Side-chain replacements in a minibinder against a DUF4440 domain-containing protein

The target is a DUF4440 domain-containing protein from Gammaproteobacteria: MKQTKAVVLALVAAAFASAPASADDRQSLVQIITAIEAGWESGDGSPFLNHFLDFPGARYIESGGQNEGLDDLVTHHVEPEKDALEYLKLDISKIETHIEGDFAWAITDVRVQAKIRDGGREIDRAGYGTWLFRRLDGQWKVIHTHSSSRAPRKSNPDHTHKH

The starting binder is: MSEEEFDRVFEEFLKKLREKVEEKGGKVSREEAAKAIEETFKEVSEGTGVRSLFYYIMKDGRSIRLVLFDEKGDYKKYKFRL

Here is the predicted structure of the unmutated complex.
Amino acid sequence: MKQTKAVVLALVAAAFASAPASADDRQSLVQIITAIEAGWESGDGSPFLNHFLDFPGARYIESGGQNEGLDDLVTHHVEPEKDALEYLKLDISKIETHIEGDFAWAITDVRVQAKIRDGGREIDRAGYGTWLFRRLDGQWKVIHTHSSSRAPRKSNPDHTHKH
Amino acid sequence: MSEEEFDRVFEEFLKKLREKVEEKGGKVSREEAAKAIEETFKEVSEGTGVRSLFYYIMKDGRSIRLVLFDEKGDYKKYKFRL
């Protein structure tokens, strides 16, 4: 029986200079998405517990599957992946934010690359994500996520310089 | 800020950060890494359009996720190892 608990502290910090209010909101959303990206890649549920609003009826949807509630997402999806996968590389990019009062949403590109342990298949999928946020007590919280993905377009070797 | 402007700041940041880590023998604690990141950012960001950063030190203590922000909230993300 394993007696050692992981005592790994994820160090998350932000350093700010003075910024306009709307820039602060955009920055907060990007920081949240990036913290979630890093937490997922490492099987660390703490960024999720910190940034997601936990409420009855919360759902997180991915390519036709879902997690119901924050605890389900963390304990049955995010945290188990470190044991199931040799690696997980998650790239959330092109984060487009839209803010209307205390509600916001973001559209992102997503690339997922992973390998199942013990000689398993490699996974490479690309797609898009939608994030919904609410600002509560001065803090932005994720209230919903929905993503989908498919096999990425095959890249062609670049035999000429076109750009 | 353009991507090229962010990249120039990031490249100088990474160079100086790695110099600080090498001065400590190439191994740093998570606390030392955090201090080095914050010190390096102050040194490099002065006089540029970059106003703030966000960073996350992965469980291995060496892999870093970094975001640089300008005054408008435009940003660029980077992944690197110390």

All structures here are computed, and each binding outcome is a prediction drawn from a modelled interface, not a measurement.

Is the binder mutant E38N+R65F+E71A predicted to bind less well than its parent, the starting design? Yes, far less well. On the second strand, F65 packs against target T34, E37 and A38 but cannot keep arginine's salt bridge to target E41, and the pose shifts. Binder position 38 has no steady contact either way, and E71 only grazed the target, so the lost charge is the likeliest cause. The parent stays.

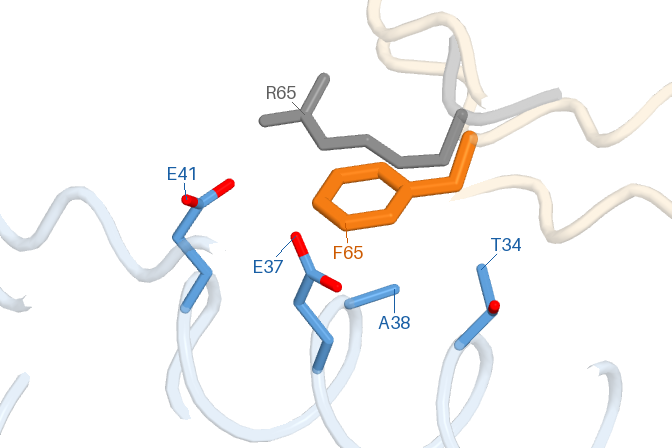
R65F beside target T34, E37, A38 and E41, with the old side chain gray, the new one orange and target residues blue. Dashes in these pictures mark polar contacts in a single prediction; only those that persist from model to model count as bonds in the text.

Does A36L+G73A+K79R leave predicted binding unchanged? No, it goes up, and this mutant becomes the parent. On the third strand, alanine's methyl lets position 73 pack against target A23, R26 and Q27, and neighbouring binder K72 gains a backbone hydrogen bond to target R26. R79 keeps lysine's bonds to target E41 and the L90 backbone, and now lies against target K89 despite their like charges. Helical L36 makes no steady contact. The credit cannot be divided among the three.

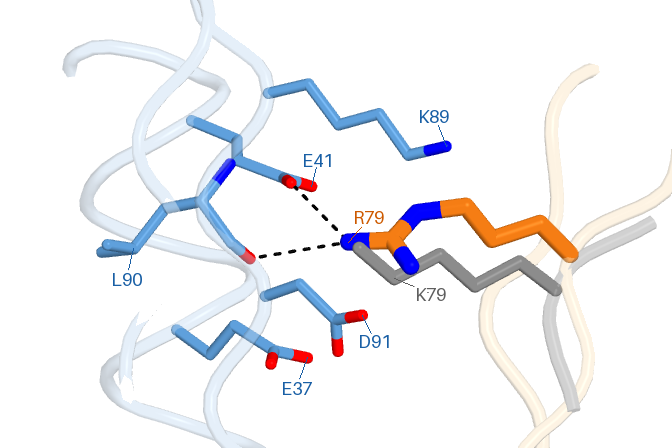
K79R with target E37, E41, K89, L90 and D91.

Does M58Y retain, exceed or fall short of the parent's predicted binding? It exceeds it and is carried forward. The loop methionine rested against target E41 and S42, whereas tyrosine packs on target A38 and hydrogen bonds to E41. The pose shifts, bringing binder R65 against target T34 and into a salt bridge with E37. A ring with a polar tip seems to suit this spot, where a small nonpolar residue adjoins an acid.

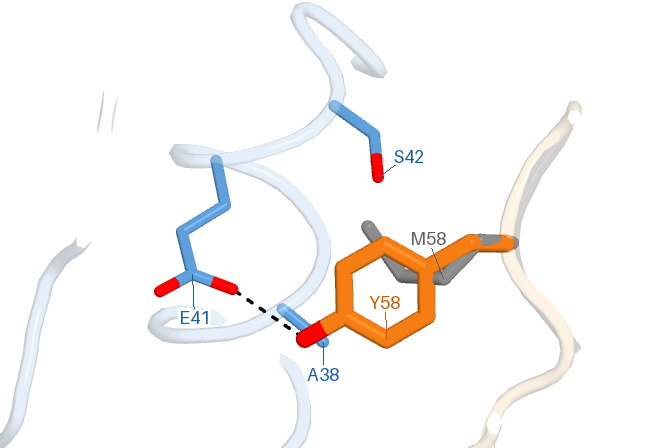
M58Y with target A38, E41 and S42.

How does Y56N+V67H+K77L affect predicted binding? Very unfavourably, so the parent stays. The mutant has no reliable pose, leaving only the old contacts to reason from. Y56, on the first strand, covered target A38 and hydrogen bonded to D44; V67, on the second, packed on target T34; K77, on the third, bonded to target E37 and the I92 backbone. Disturbing all three strands is probably too much.

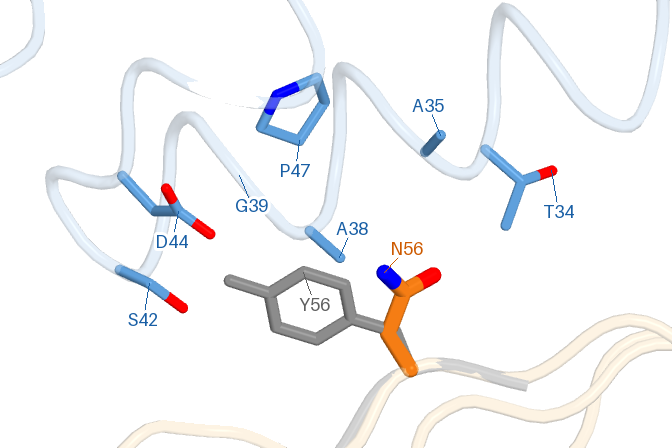
Y56N laid onto the parent's pose, with target T34, A35, A38, G39, S42, D44 and P47.

If the binder carried Y56K+Y75M+K77E, would its predicted binding get stronger? No, it would weaken sharply, and the mutant is dropped. Again no dependable pose emerges. Besides losing the Y56 ring, the binder loses Y75, which packed on target V30 and I95 and hydrogen bonded to the I95 backbone. E77 would also put an acid where lysine paired with target E37, inviting repulsion.

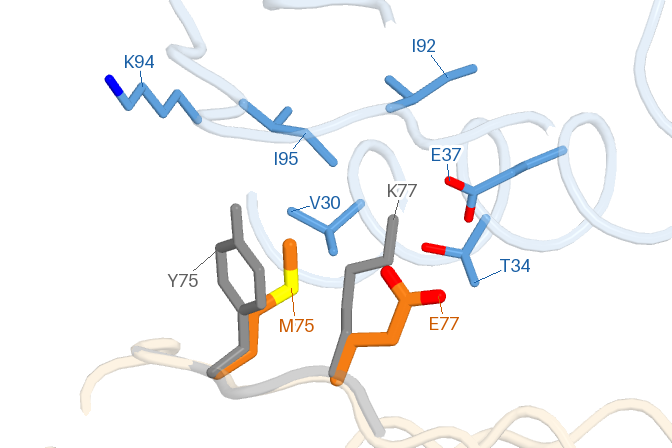
Y75M and K77E laid onto the parent's pose, with target V30, T34, E37, I92, K94 and I95.

Does F54H+Y56D+R65N strengthen predicted binding? No, it gets weaker, and the parent is kept. On the first strand, H54 still touches target Q31 and T34 but loses A35, while D56 loses the hydrogen bond to target D44. N65 offers a hydrogen bond to target E37 in place of salt bridges to E37 and E41. These shorter or more polar side chains appear to preserve only part of the interface.

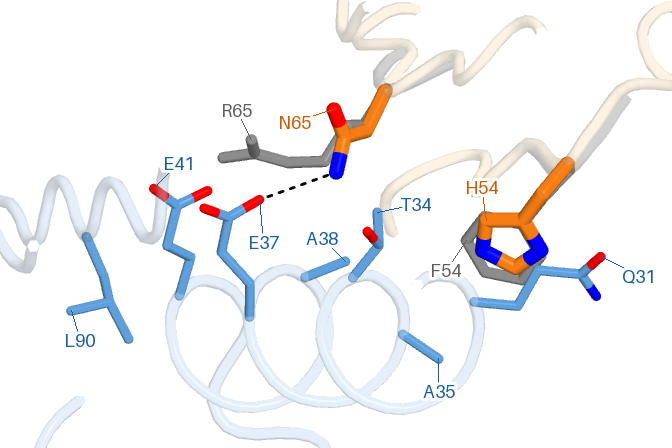
R65N and F54H with target Q31, T34, A35, E37, A38, E41 and L90.

Would F54S+R65Y+K77W be expected to bind less well than the parent? Yes, much less well, and it is set aside. Serine scarcely reaches the target helix that F54 covered. Y65 packs on that helix and hydrogen bonds to target E37 but carries no charge, and W77 gives up lysine's bonds to target E37 and the I92 backbone. New salt bridges from binder D74 to target R26 and binder R79 to target E37 evidently do not compensate.

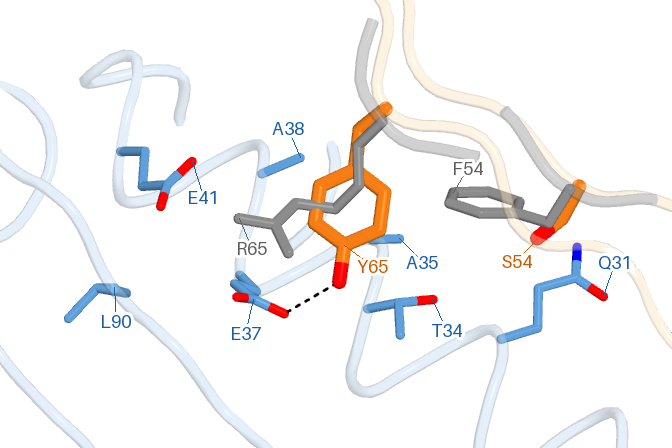
R65Y and F54S with target Q31, T34, A35, E37, A38, E41 and L90.

Is predicted binding unchanged by S52T+Y56K+K77Q? No, it drops steeply, so the parent stands. T52 keeps serine's hydrogen bond to target Q27, K56 touches target A38 and forms a salt bridge with D44, and Q77 hydrogen bonds to target E37 and the I92 backbone. Such reasonable contacts do not explain so large a fall, though the ring at 56 or the charge at 77 may matter.

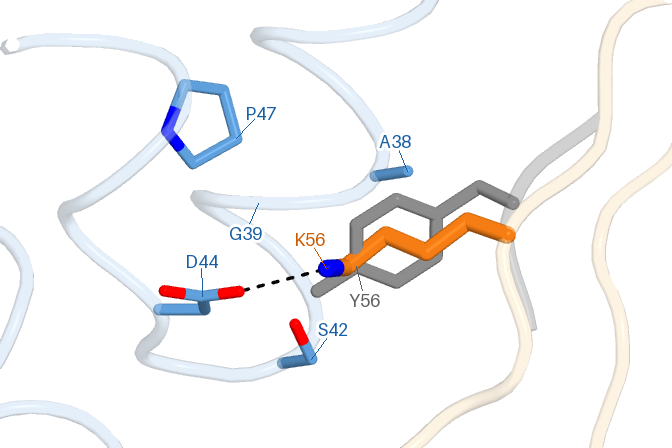
Y56K with target A38, G39, S42, D44 and P47.

Does S52Q+F54Y+R79D match, exceed or fall short of the parent in predicted binding? It falls far short and is discarded. With no trustworthy pose, explanations are tentative. D79 puts a negative charge where arginine paired with target E41 and D91, while the larger Q52 and Y54 may crowd the target helix from Q27 to A35.

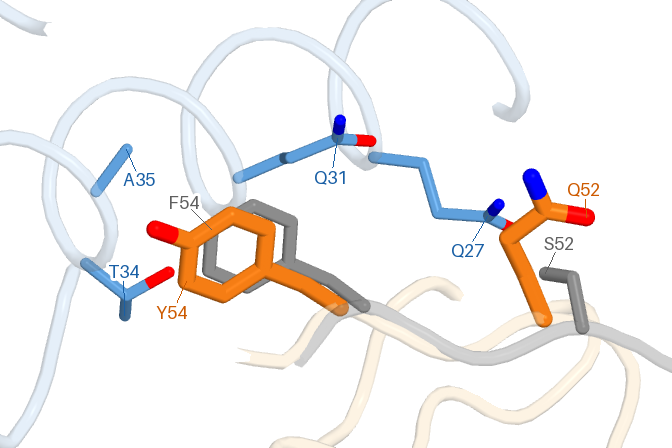
F54Y and S52Q with target Q27, Q31, T34 and A35.

What is the predicted effect of F69I? It is strongly unfavourable, and the parent is retained. On the second strand, isoleucine touches the same target residues as phenylalanine: Q27, V30 and Q31. Yet the pose shifts, and binder Y58, R65 and K72 lose their contacts with target A38, T34 and R26, respectively. The broad, flat ring may seat the sheet in a way that a branched side chain cannot.

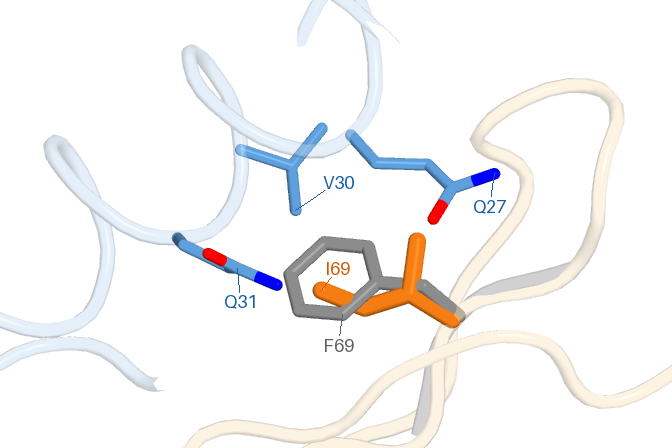
F69I with target Q27, V30 and Q31, the old binder laid onto the new pose.

Would predicted binding get stronger with F69T? No, it would weaken greatly, so phenylalanine stays. The smaller, polar threonine reaches only target Q27. The binder shifts again, with S52 switching from target Q27 to Q31 and Y58 leaving target A38. Both single replacements at 69 point to a need for the aromatic ring.

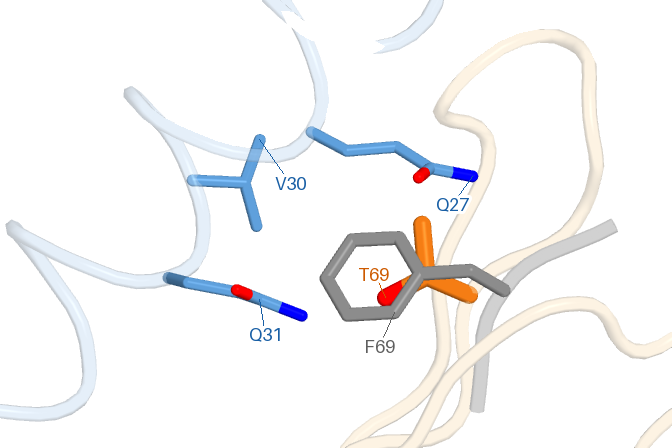
F69T with target Q27, V30 and Q31.

Does Y58S+K72N+A73G strengthen the modelled binding? No, it becomes far weaker, and the parent remains. S58 has no steady contact where tyrosine engaged target A38 and E41. G73 merely brushes target A23, and the pose moves. N72 keeps the backbone hydrogen bond to target R26, so the lost packing at 58 and 73 is the more plausible cause.

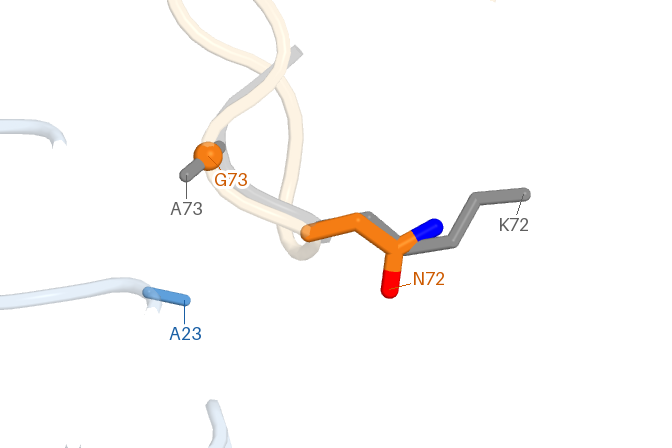
A73G and K72N with target A23, the old binder laid onto the new pose.

Is R8K+A33L+K59P predicted to bind less well than the parent? No, it is predicted to bind better and becomes the new parent. Loop P59 packs against target S42, which lysine hardly touched, and proline may also stiffen the loop beside binder Y58. K8 and L33 sit in the binder's helices without steady target contact. Binder R65 and R79 actually lose some contacts, so the gain is only partly explained and belongs to the set.

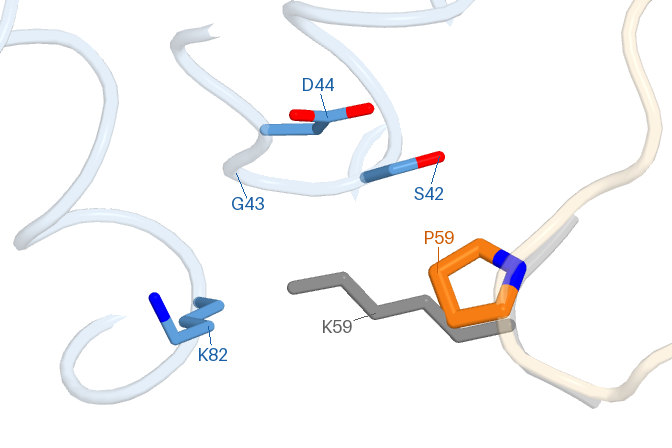
K59P with target S42, G43, D44 and K82.

Does R65E+E71R+Y75H leave the expected binding unchanged? No, it falls a long way, and the mutant is not kept. E65 trades salt bridges to target E37 and E41 for a like charge near E37. H75 still touches target V30 but loses both packing and hydrogen bonding to I95. R71, like glutamate, only skims target A23. Charge reversal and the shorter ring probably both contribute.

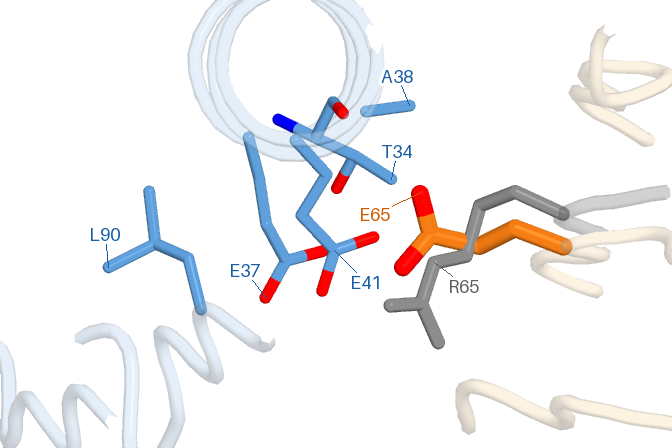
R65E with target T34, E37, A38, E41 and L90.

Does F54M+P59V+R79E retain, exceed or fall short of the parent's predicted binding? It falls far short, leaving the parent in place. M54 loses target Q31, and V59 loses target S42. E79 finds a salt bridge with target K89 but now lies near the like-charged E41, its former partner. The new pairing apparently cannot offset these losses.

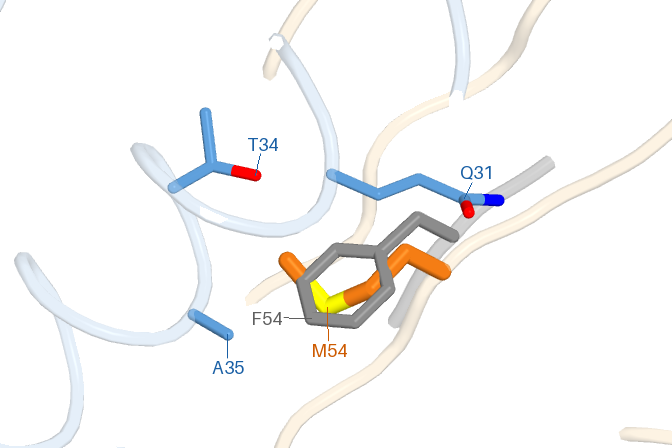
F54M with target Q31, T34 and A35.

How does R62K+A73E+K77I affect predicted binding? It suffers heavily, and the parent is unchanged. E73 forms a salt bridge with target R26 but gives up packing on A23 and Q27, while the pose shifts and binder K72 loses its backbone bond. Nonpolar I77 cannot reproduce lysine's bonds to target E37 and I92. Loop position 62 has no steady contact either way, leaving 73 and 77 as the likely causes.

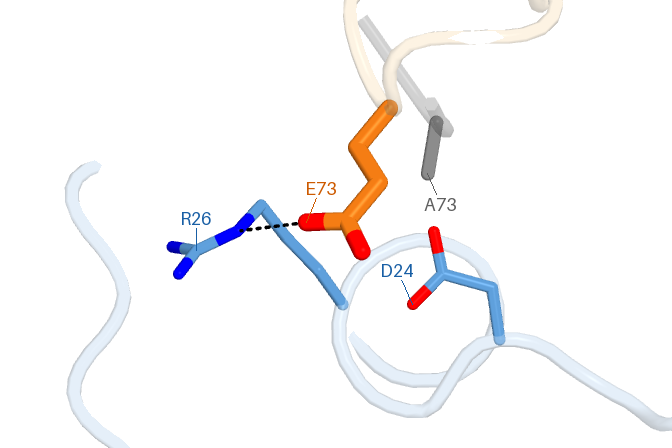
A73E with target D24 and R26, the old binder laid onto the new pose.

If the binder carried A73L, would its predicted binding get stronger? No, it would be much weaker, so alanine stays. L73 packs on target D24 instead of A23, R26 and Q27, and it makes a backbone hydrogen bond to target R26 while binder K72 loses its own. The site seems to fit a methyl group, with leucine too bulky to settle there.

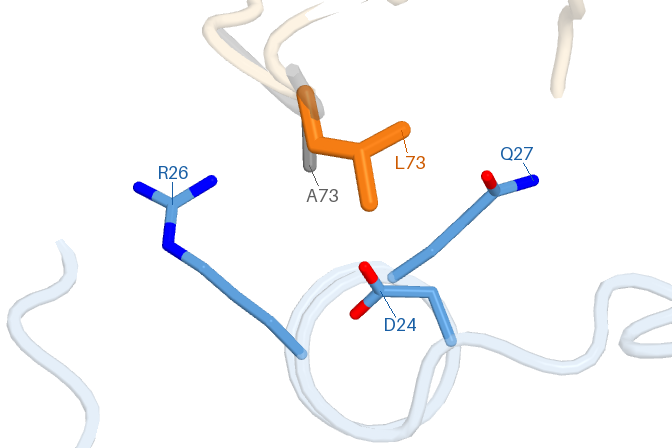
A73L with target D24, R26 and Q27, the old binder laid onto the new pose.

The best design carries R8K+A33L+A36L+M58Y+K59P+G73A+K79R, has a confidently modelled interface and is predicted to bind far better than the start: MSEEEFDKVFEEFLKKLREKVEEKGGKVSREELAKLIEETFKEVSEGTGVRSLFYYIYPDGRSIRLVLFDEKADYKKYRFRL

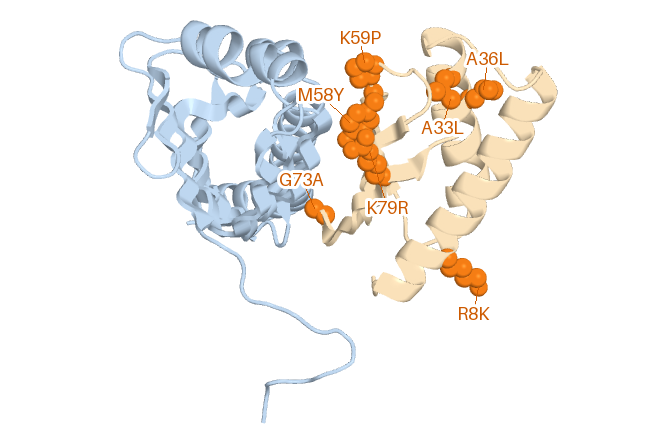
The whole final complex, with the target pale blue, the binder pale orange and side chains that differ from the start as orange spheres.

The predictions favour a binder sheet that lays aromatic rings along the target helix. Binder F69 covers target Q27, V30 and Q31; F54 covers target Q31, T34 and A35; and Y56 and Y58 pack on target A38 while hydrogen bonding to D44 and E41, respectively. Binder Y75 links target V30 to I95. Positive side chains at binder 65, 77 and 79 suit target E37 and E41, with K77 also bonding to the target I92 backbone. Compact residues complete the fit: binder A73 near target A23, S52 at target Q27, V67 at target T34 and P59 at target S42.

The predictions argue against shrinking the rings, removing or reversing those positive charges, and adding bulk at 73. Single replacements support Y58, F69 and A73 directly, while the other preferences are inferred from combined changes and modelled contacts.